Shaping a minibinder against a Bacilli response regulator

The starting design is a 65-residue minibinder that lies along a strand of its target, a response regulator transcription factor from Bacilli, possibly a single domain of it. All structures and binding changes here come from computation, and none has been measured.

Target: MCSVKTIILTTFANKNYFQTAVGAHVNGYLLKDIPSDDLIQSIHEVMAGKTIYSPELVSSILGDVDNPLSDKETQILAEIRKGSSTAEIAKELFLSNGTVRNYISSILSKLGAANRIEALNIAEKRKWL

Starting design: SDYVRIYLIEGNRVGEPAYLRAGRVTREELERARERAERAAEEQDLTEEEALEELREELREARAQ

Modelled complex:
């Protein structure tokens, strides 16, 4: 038998199963309840050489489950990435300078970072930005 | 080959694969394959570690063919 493409269907957002599937180079990792028309389309894409992973399963396994940052804290870090000063951040987000400093202090504490550059590096490495 | 292999995993249950001819799969054939895979998975009572090892062996054997 020639090499056949493999698709896994699951409701189970389990990191160990996902890692096993990725390590075995499966061609699809999809929700069990995917509508039949969508699964047929995914089969065609897989046969054309694509590897298809459900965004819902991937997000549940790898995404923001462990992300300690609030939406506002994420916005603050995004401004720091742009090179914005505290005053520029405050103006952009309609906050006081003191409030911006408090958010930055909270970010440092949550990430265990010594300064805003280290916090930015941690958040980018973890793909929280 | 024009075939795709489909495994259904539910909890710690890893069913036997269903094989479908990719170029001619119909909705009815797909539904039947899903039902067969689910039935096979329901016959298992494994721990997570046992289910992971089962999955690894199935996928390793499939690649060796």
């Amino acid at each position: 038998m020639c090499s056949v493409k493999t698709i896994i269907l699951t409701t189970f957002a389990n990191k160990n199963y996902f890692q096993t599937a990725v390590g075995a180079h499966v061609n699809g990792y999809l929700l069990k309840d995917i509508p039949s028309d969508d699964l047929i389309q995914s089969i065609h894409e897989v046969m054309a050489g694509k590897t298809i992973y459900s965004p819902e399963l991937v997000s549940s396994i790898l995404g923001d489950v462990d992300n300690p940052l609030s939406d506002k804290e994420t916005q603050i870090l995004a401004e720091i990435r742009k090179g914005s000063s505290t005053a520029e951040i405050a103006k952009e987000l309609f906050l006081s300078n003191g409030t911006v400093r408090n958010y930055i202090s909270s970010i440092l504490s949550k990430l265990g970072a010594a300064n805003r550059i280290e916090a930015l590096n941690i958040a980018e490495k973890r793909k929280w930005l | 080959s024009d075939y795709v292999r489909i495994y259904l995993i539910e909890g710690n249950r890893v069913g036997e694969p269903a094989y479908l001819r990719a170029g001619r799969v119909t909705r009815e054939e797909l539904e039947r394959a899903r039902e067969r895979a689910e039935r096979a998975a329901e016959e298992q009572d494994l721990t997570e570690e046992e289910a992971l090892e089962e999955l690894r062996e199935e996928l390793r054997e499939a690649r060796a063919q």

The binder's first strand pairs with the target's backbone at K5, I7 and L9, and the following loop reaches target Y17 and K32. Its first helix lies over the target's stretch from K32 to I40, while its second covers target N16, Y17, T20 and A24. Every replacement is in the binder, and each variant is built on and compared with the working design, the best one up to that point.

What happens with Y3M/L8D/E38Q/R63L? Prediction: The modelled interface deteriorates sharply, and no reliable pose emerges. Binder Y3 and R63 only graze the target in the starting design, but L8 rests against target K32 and E38 forms a salt bridge with it. Disturbing both partners of that lysine may be costly, though the replacements cannot be judged separately.

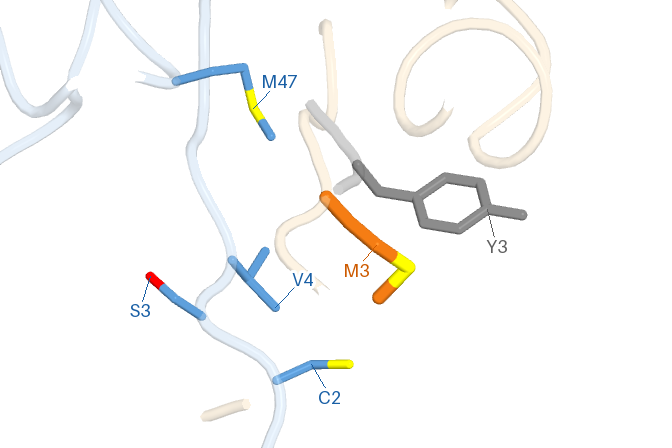
Y3M beside target C2, S3, V4 and M47, with the old side chain gray, the new one orange and target residues blue. Throughout, dashed lines are the polar contacts of just the one model drawn; only those that persist from model to model count as bonds in the text.

How does S1M/I9V/E31V/A51V compare? Prediction: The modelled interface is about as good as before. The binder's valines give up contacts with target Y17 at positions 9 and 51 and a hydrogen bond to target S36 at 31. New backbone pairing between binder Y3 and target S3 and K5 may compensate.

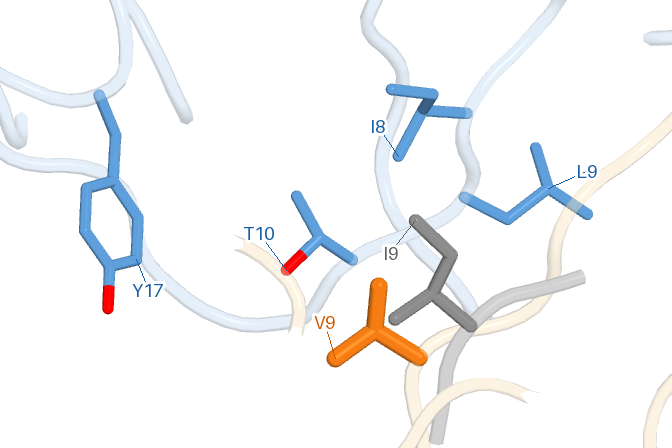
I9V with target I8, L9, T10 and Y17.

What does E10D do? Prediction: Little change in binding is expected. Aspartate is one carbon shorter than glutamate but has the same charge, and it keeps the salt bridge to target K32.

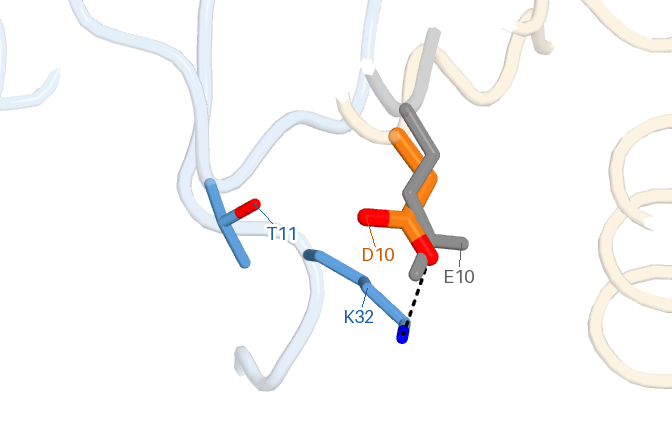
E10D with target T11 and K32.

What comes of I9Y/A22E/V25E/R56K? Prediction: This set is expected to hurt badly, and the binder cannot be placed with confidence. In the starting design, I9 fits against target I8 and Y17, A22 against target M47 and V25 against target I40. A bulky ring and added charges plausibly suit these nonpolar contacts poorly, but no single cause is isolated.

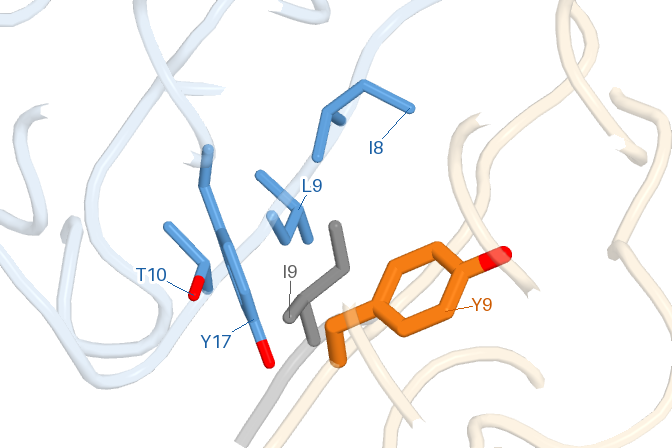
I9Y with target I8, L9, T10 and Y17.

What about T26V? Prediction: The modelled interface deteriorates. Either side chain only brushes target I40, and elsewhere binder N12 loses its hydrogen bond to target Y17. The local contacts offer no explanation.

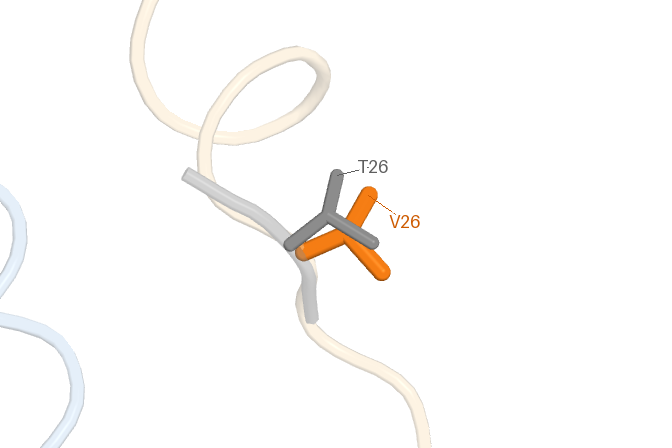
T26V, with the old binder overlaid on the new pose and no target residue near enough to draw.

Does E31D make a difference? Prediction: Modelled binding stays roughly level. The shorter acid still hydrogen-bonds to target S36, so either length seems to serve.

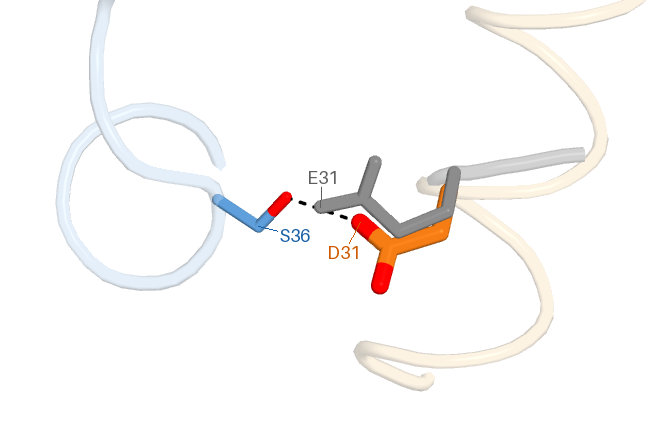
E31D with target S36.

How does A51K fare? Prediction: It is expected to hurt greatly. Alanine sits against target Y17, whereas lysine hardly meets it, and hydrogen bonds from binder N12 to target Y17 and from binder E48 to target N16 disappear. Since valine was tolerated here in a combined variant, length or charge is the likely difficulty.

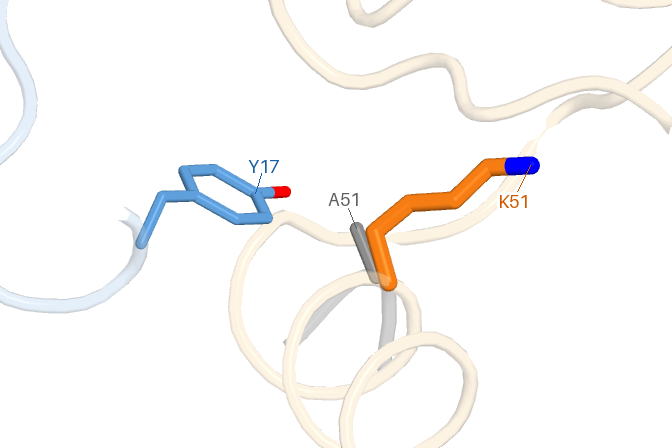
A51K with target Y17, the old binder overlaid on the new pose.

What follows from L20S? Prediction: A large deterioration appears in the modelled interface. Leucine, on the binder's second strand, makes only glancing contact with target I43, and serine makes no lasting contact. So small a loss hardly accounts for the result; leucine may help support the binder's own fold.

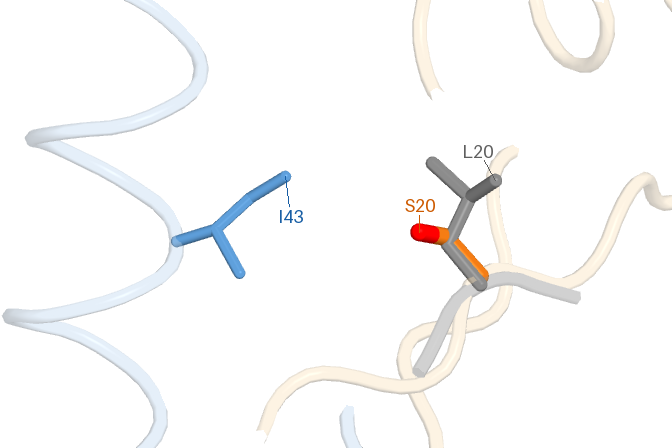
L20S with target I43.

What is the effect of N12L? Prediction: The replacement is expected to hurt a great deal. Asparagine hydrogen-bonds to target Y17, which leucine's side chain cannot do. However, that bond also vanished in the valine-rich variant without an overall cost, so asparagine may matter for the shape of the loop as well.

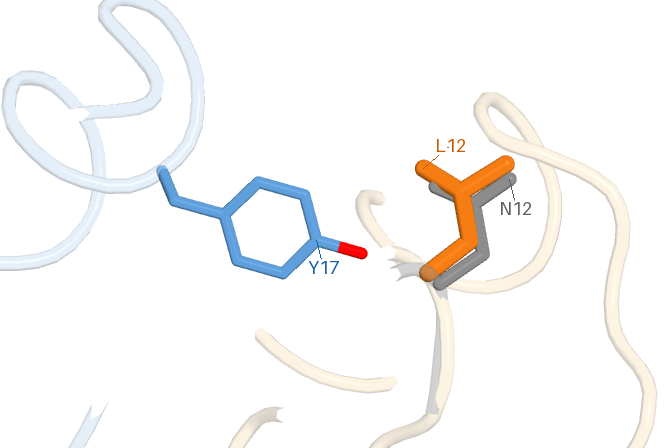
N12L with target Y17, the old binder overlaid on the new pose.

Where does Y7T lead? Prediction: The modelled interface improves, and this variant becomes the working design. Threonine gives up the ring's contact with target T6 but keeps the backbone pairing with target I7 and L9. Binder E10 now touches target T11, and binder E38 settles against target K32. The small, branched side chain favors strands and may let the paired edges fit better.

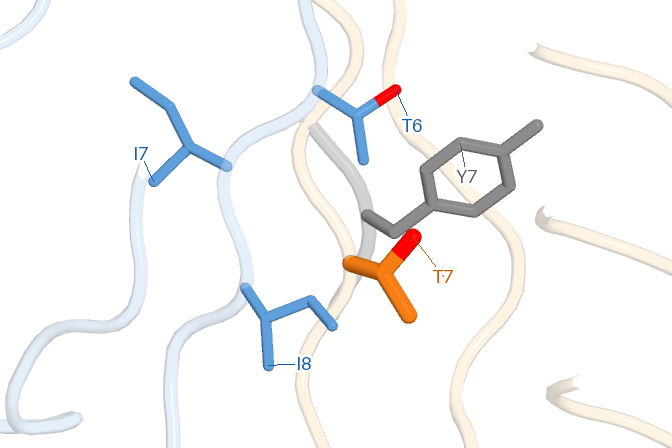
Y7T with target T6, I7 and I8.

And L8I? Prediction: No appreciable change in binding is expected, so leucine stays. Both isomers lie against target L9 and K32, suggesting that either nonpolar shape fits.

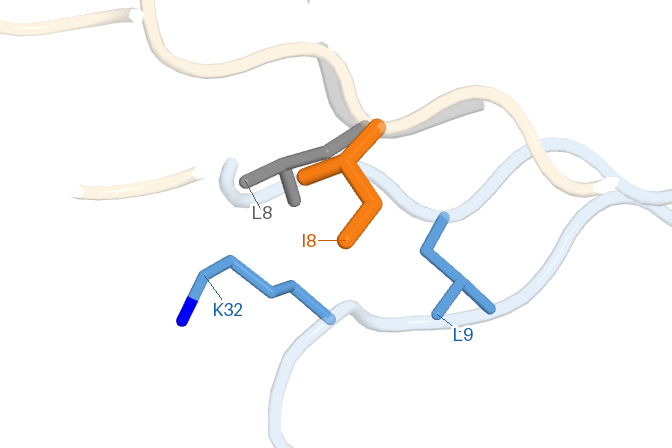
L8I with target L9 and K32.

What does A41M change? Prediction: It is expected to help, and it joins Y7T in the working design. Neither residue has a persistent contact with the target. Elsewhere, binder L59 gains contact with target I8, while binder R34 loses a hydrogen bond to target S36. The benefit is presumably indirect, perhaps through the way the binder's helices sit together.

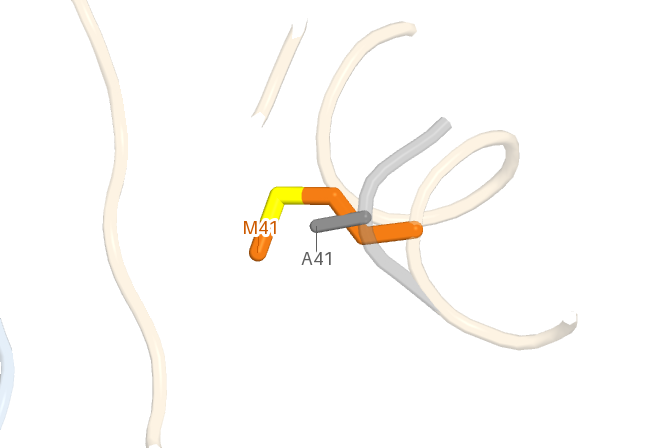
A41M, with no target residue near enough to draw.

How does E10D/A18I/E31D/A40E turn out? Prediction: The modelled interface improves, and the whole set is carried forward. Binder D10 adds a hydrogen bond to target T11, and binder D31 and R34 bond to target S36, although binder N12 loses its bond to target Y17. Binder I18 and E40 do not engage the target. Each aspartate was neutral alone on the starting design, so the gain may come from the other replacements, the combination or the changed background.

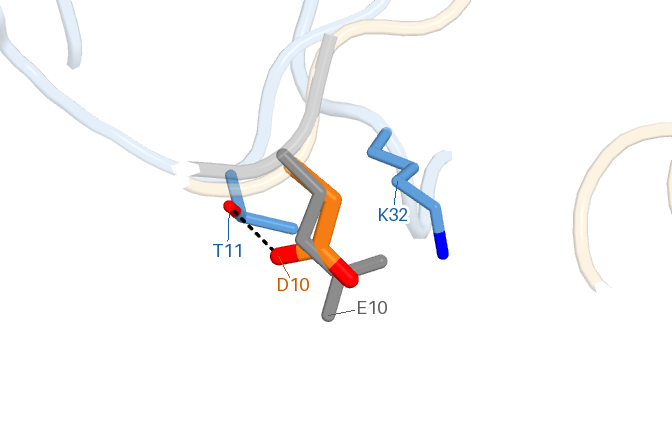
E10D with target T11 and K32.

What happens with L30D? Prediction: Binding is expected to stay about the same, and leucine is retained. Aspartate gives up nonpolar contacts with target L39 and I40 but hydrogen-bonds to target S36, while binder V25 comes against target I40. These exchanges appear to balance.

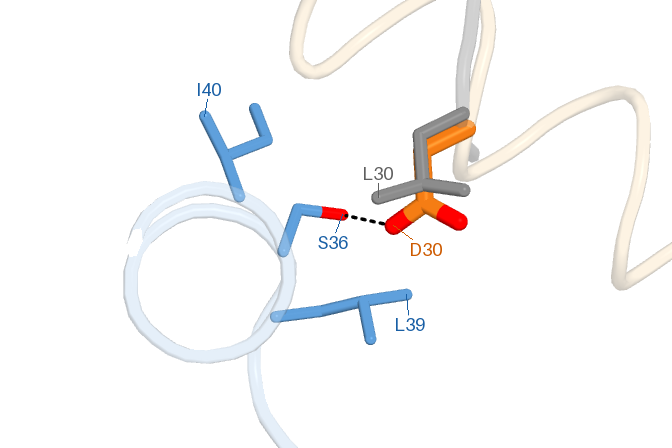
L30D with target S36, L39 and I40.

What results from T7Y/D10E/D31E/M41A? Prediction: The modelled interface deteriorates severely. Of the accumulated replacements, this variant keeps only A18I and A40E. The longer acids lose the hydrogen bonds to target T11 and S36, binder I9 loses its backbone pairing with target T11, and binder L59 leaves target I8. The reverted positions evidently matter as a group, although their shares are unknown.

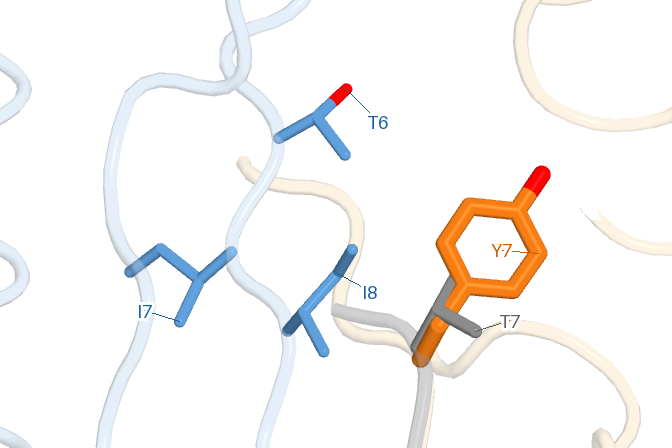
T7Y with target T6, I7 and I8, the old binder overlaid on the new pose.

How does R56P compare? Prediction: It is expected to hurt. Arginine only skims target T20, and proline loses even that. Binder I9 also parts from target T10, and binder G11 loses its backbone bond to target Y17. Proline cannot donate a helical hydrogen bond, so it may distort the second helix and shift the fit.

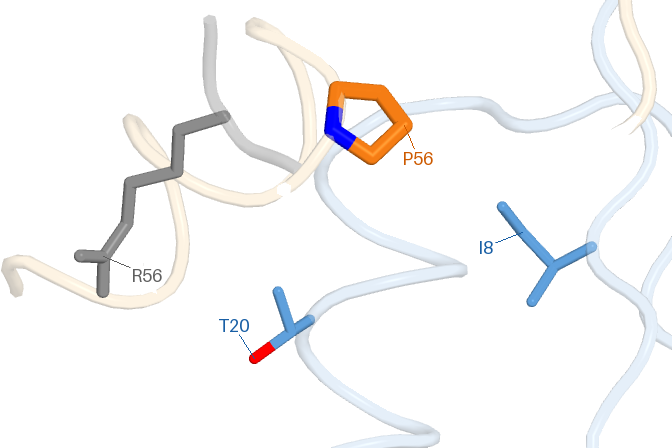
R56P with target I8 and T20.

What does D2F/R5F/I6Y/I9F do? Prediction: These aromatic replacements are expected to hurt heavily. The first strand slips out of register: binder V4 takes over the pairing with target K5 from position 5, and binder Y6 pairs with target L9. Binder F9 meets target K32, abandoning the contacts isoleucine made with target I8, T10 and Y17. The rings may be too bulky for the original arrangement, though none is tested alone.

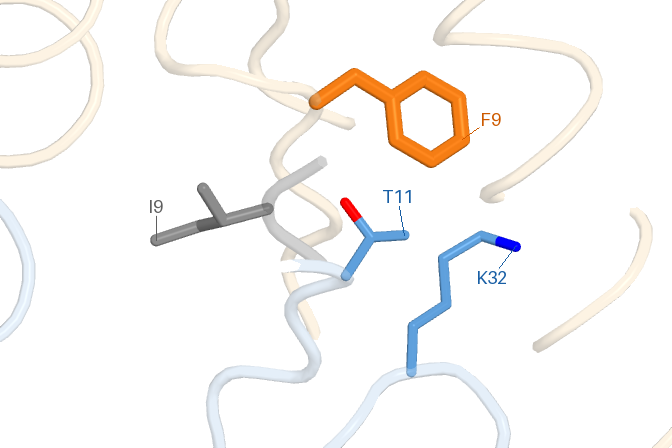
I9F with target T11 and K32, the old binder overlaid on the new pose.

The best design overall carries Y7T/E10D/A18I/E31D/A40E/A41M. Its modelled interface is confidently placed and far better than that of the starting design.

Final design: SDYVRITLIDGNRVGEPIYLRAGRVTREELDRARERAEREMEEQDLTEEEALEELREELREARAQ

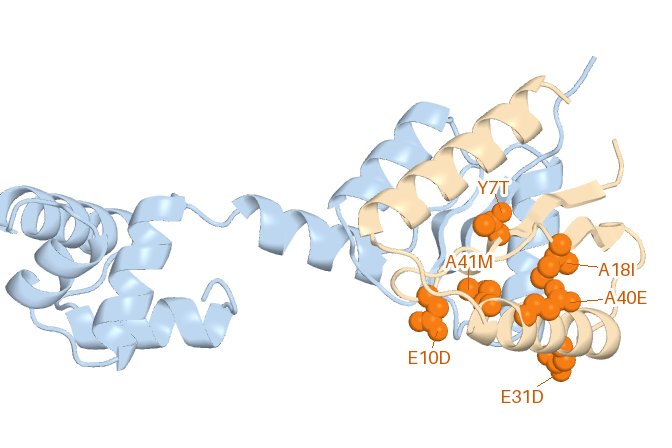
The final complex, with the target pale blue, the binder pale orange and side chains that differ from the start as orange spheres.

The predictions favor a binder whose first strand pairs in register, through positions 5, 7 and 9, with target K5, I7, L9 and T11. Aliphatic side chains at binder 4, 6, 8 and 9 cover the neighboring surface, and threonine is preferred to tyrosine at 7. On the second helix, a small residue at 51 and leucines at 52, 55 and 59 line the target's surface around Y17, T20 and A24.

The favored polar contacts use acids at binder 10 and 38 near target T11 and K32, an acid at 31 for target S36, and arginines at 27 and 34 for target D37 and the backbone of target K32 and I34. Binder position 30 accepts leucine or aspartate. Binder N12, L20, T26 and M41 are worth keeping despite having little direct contact in the final model. The predictions argue against lysine at 51 and proline at 56 and, on the weaker evidence of combined variants, against crowding the first strand with aromatic rings or putting acids at the nonpolar contact positions 8, 22 and 25.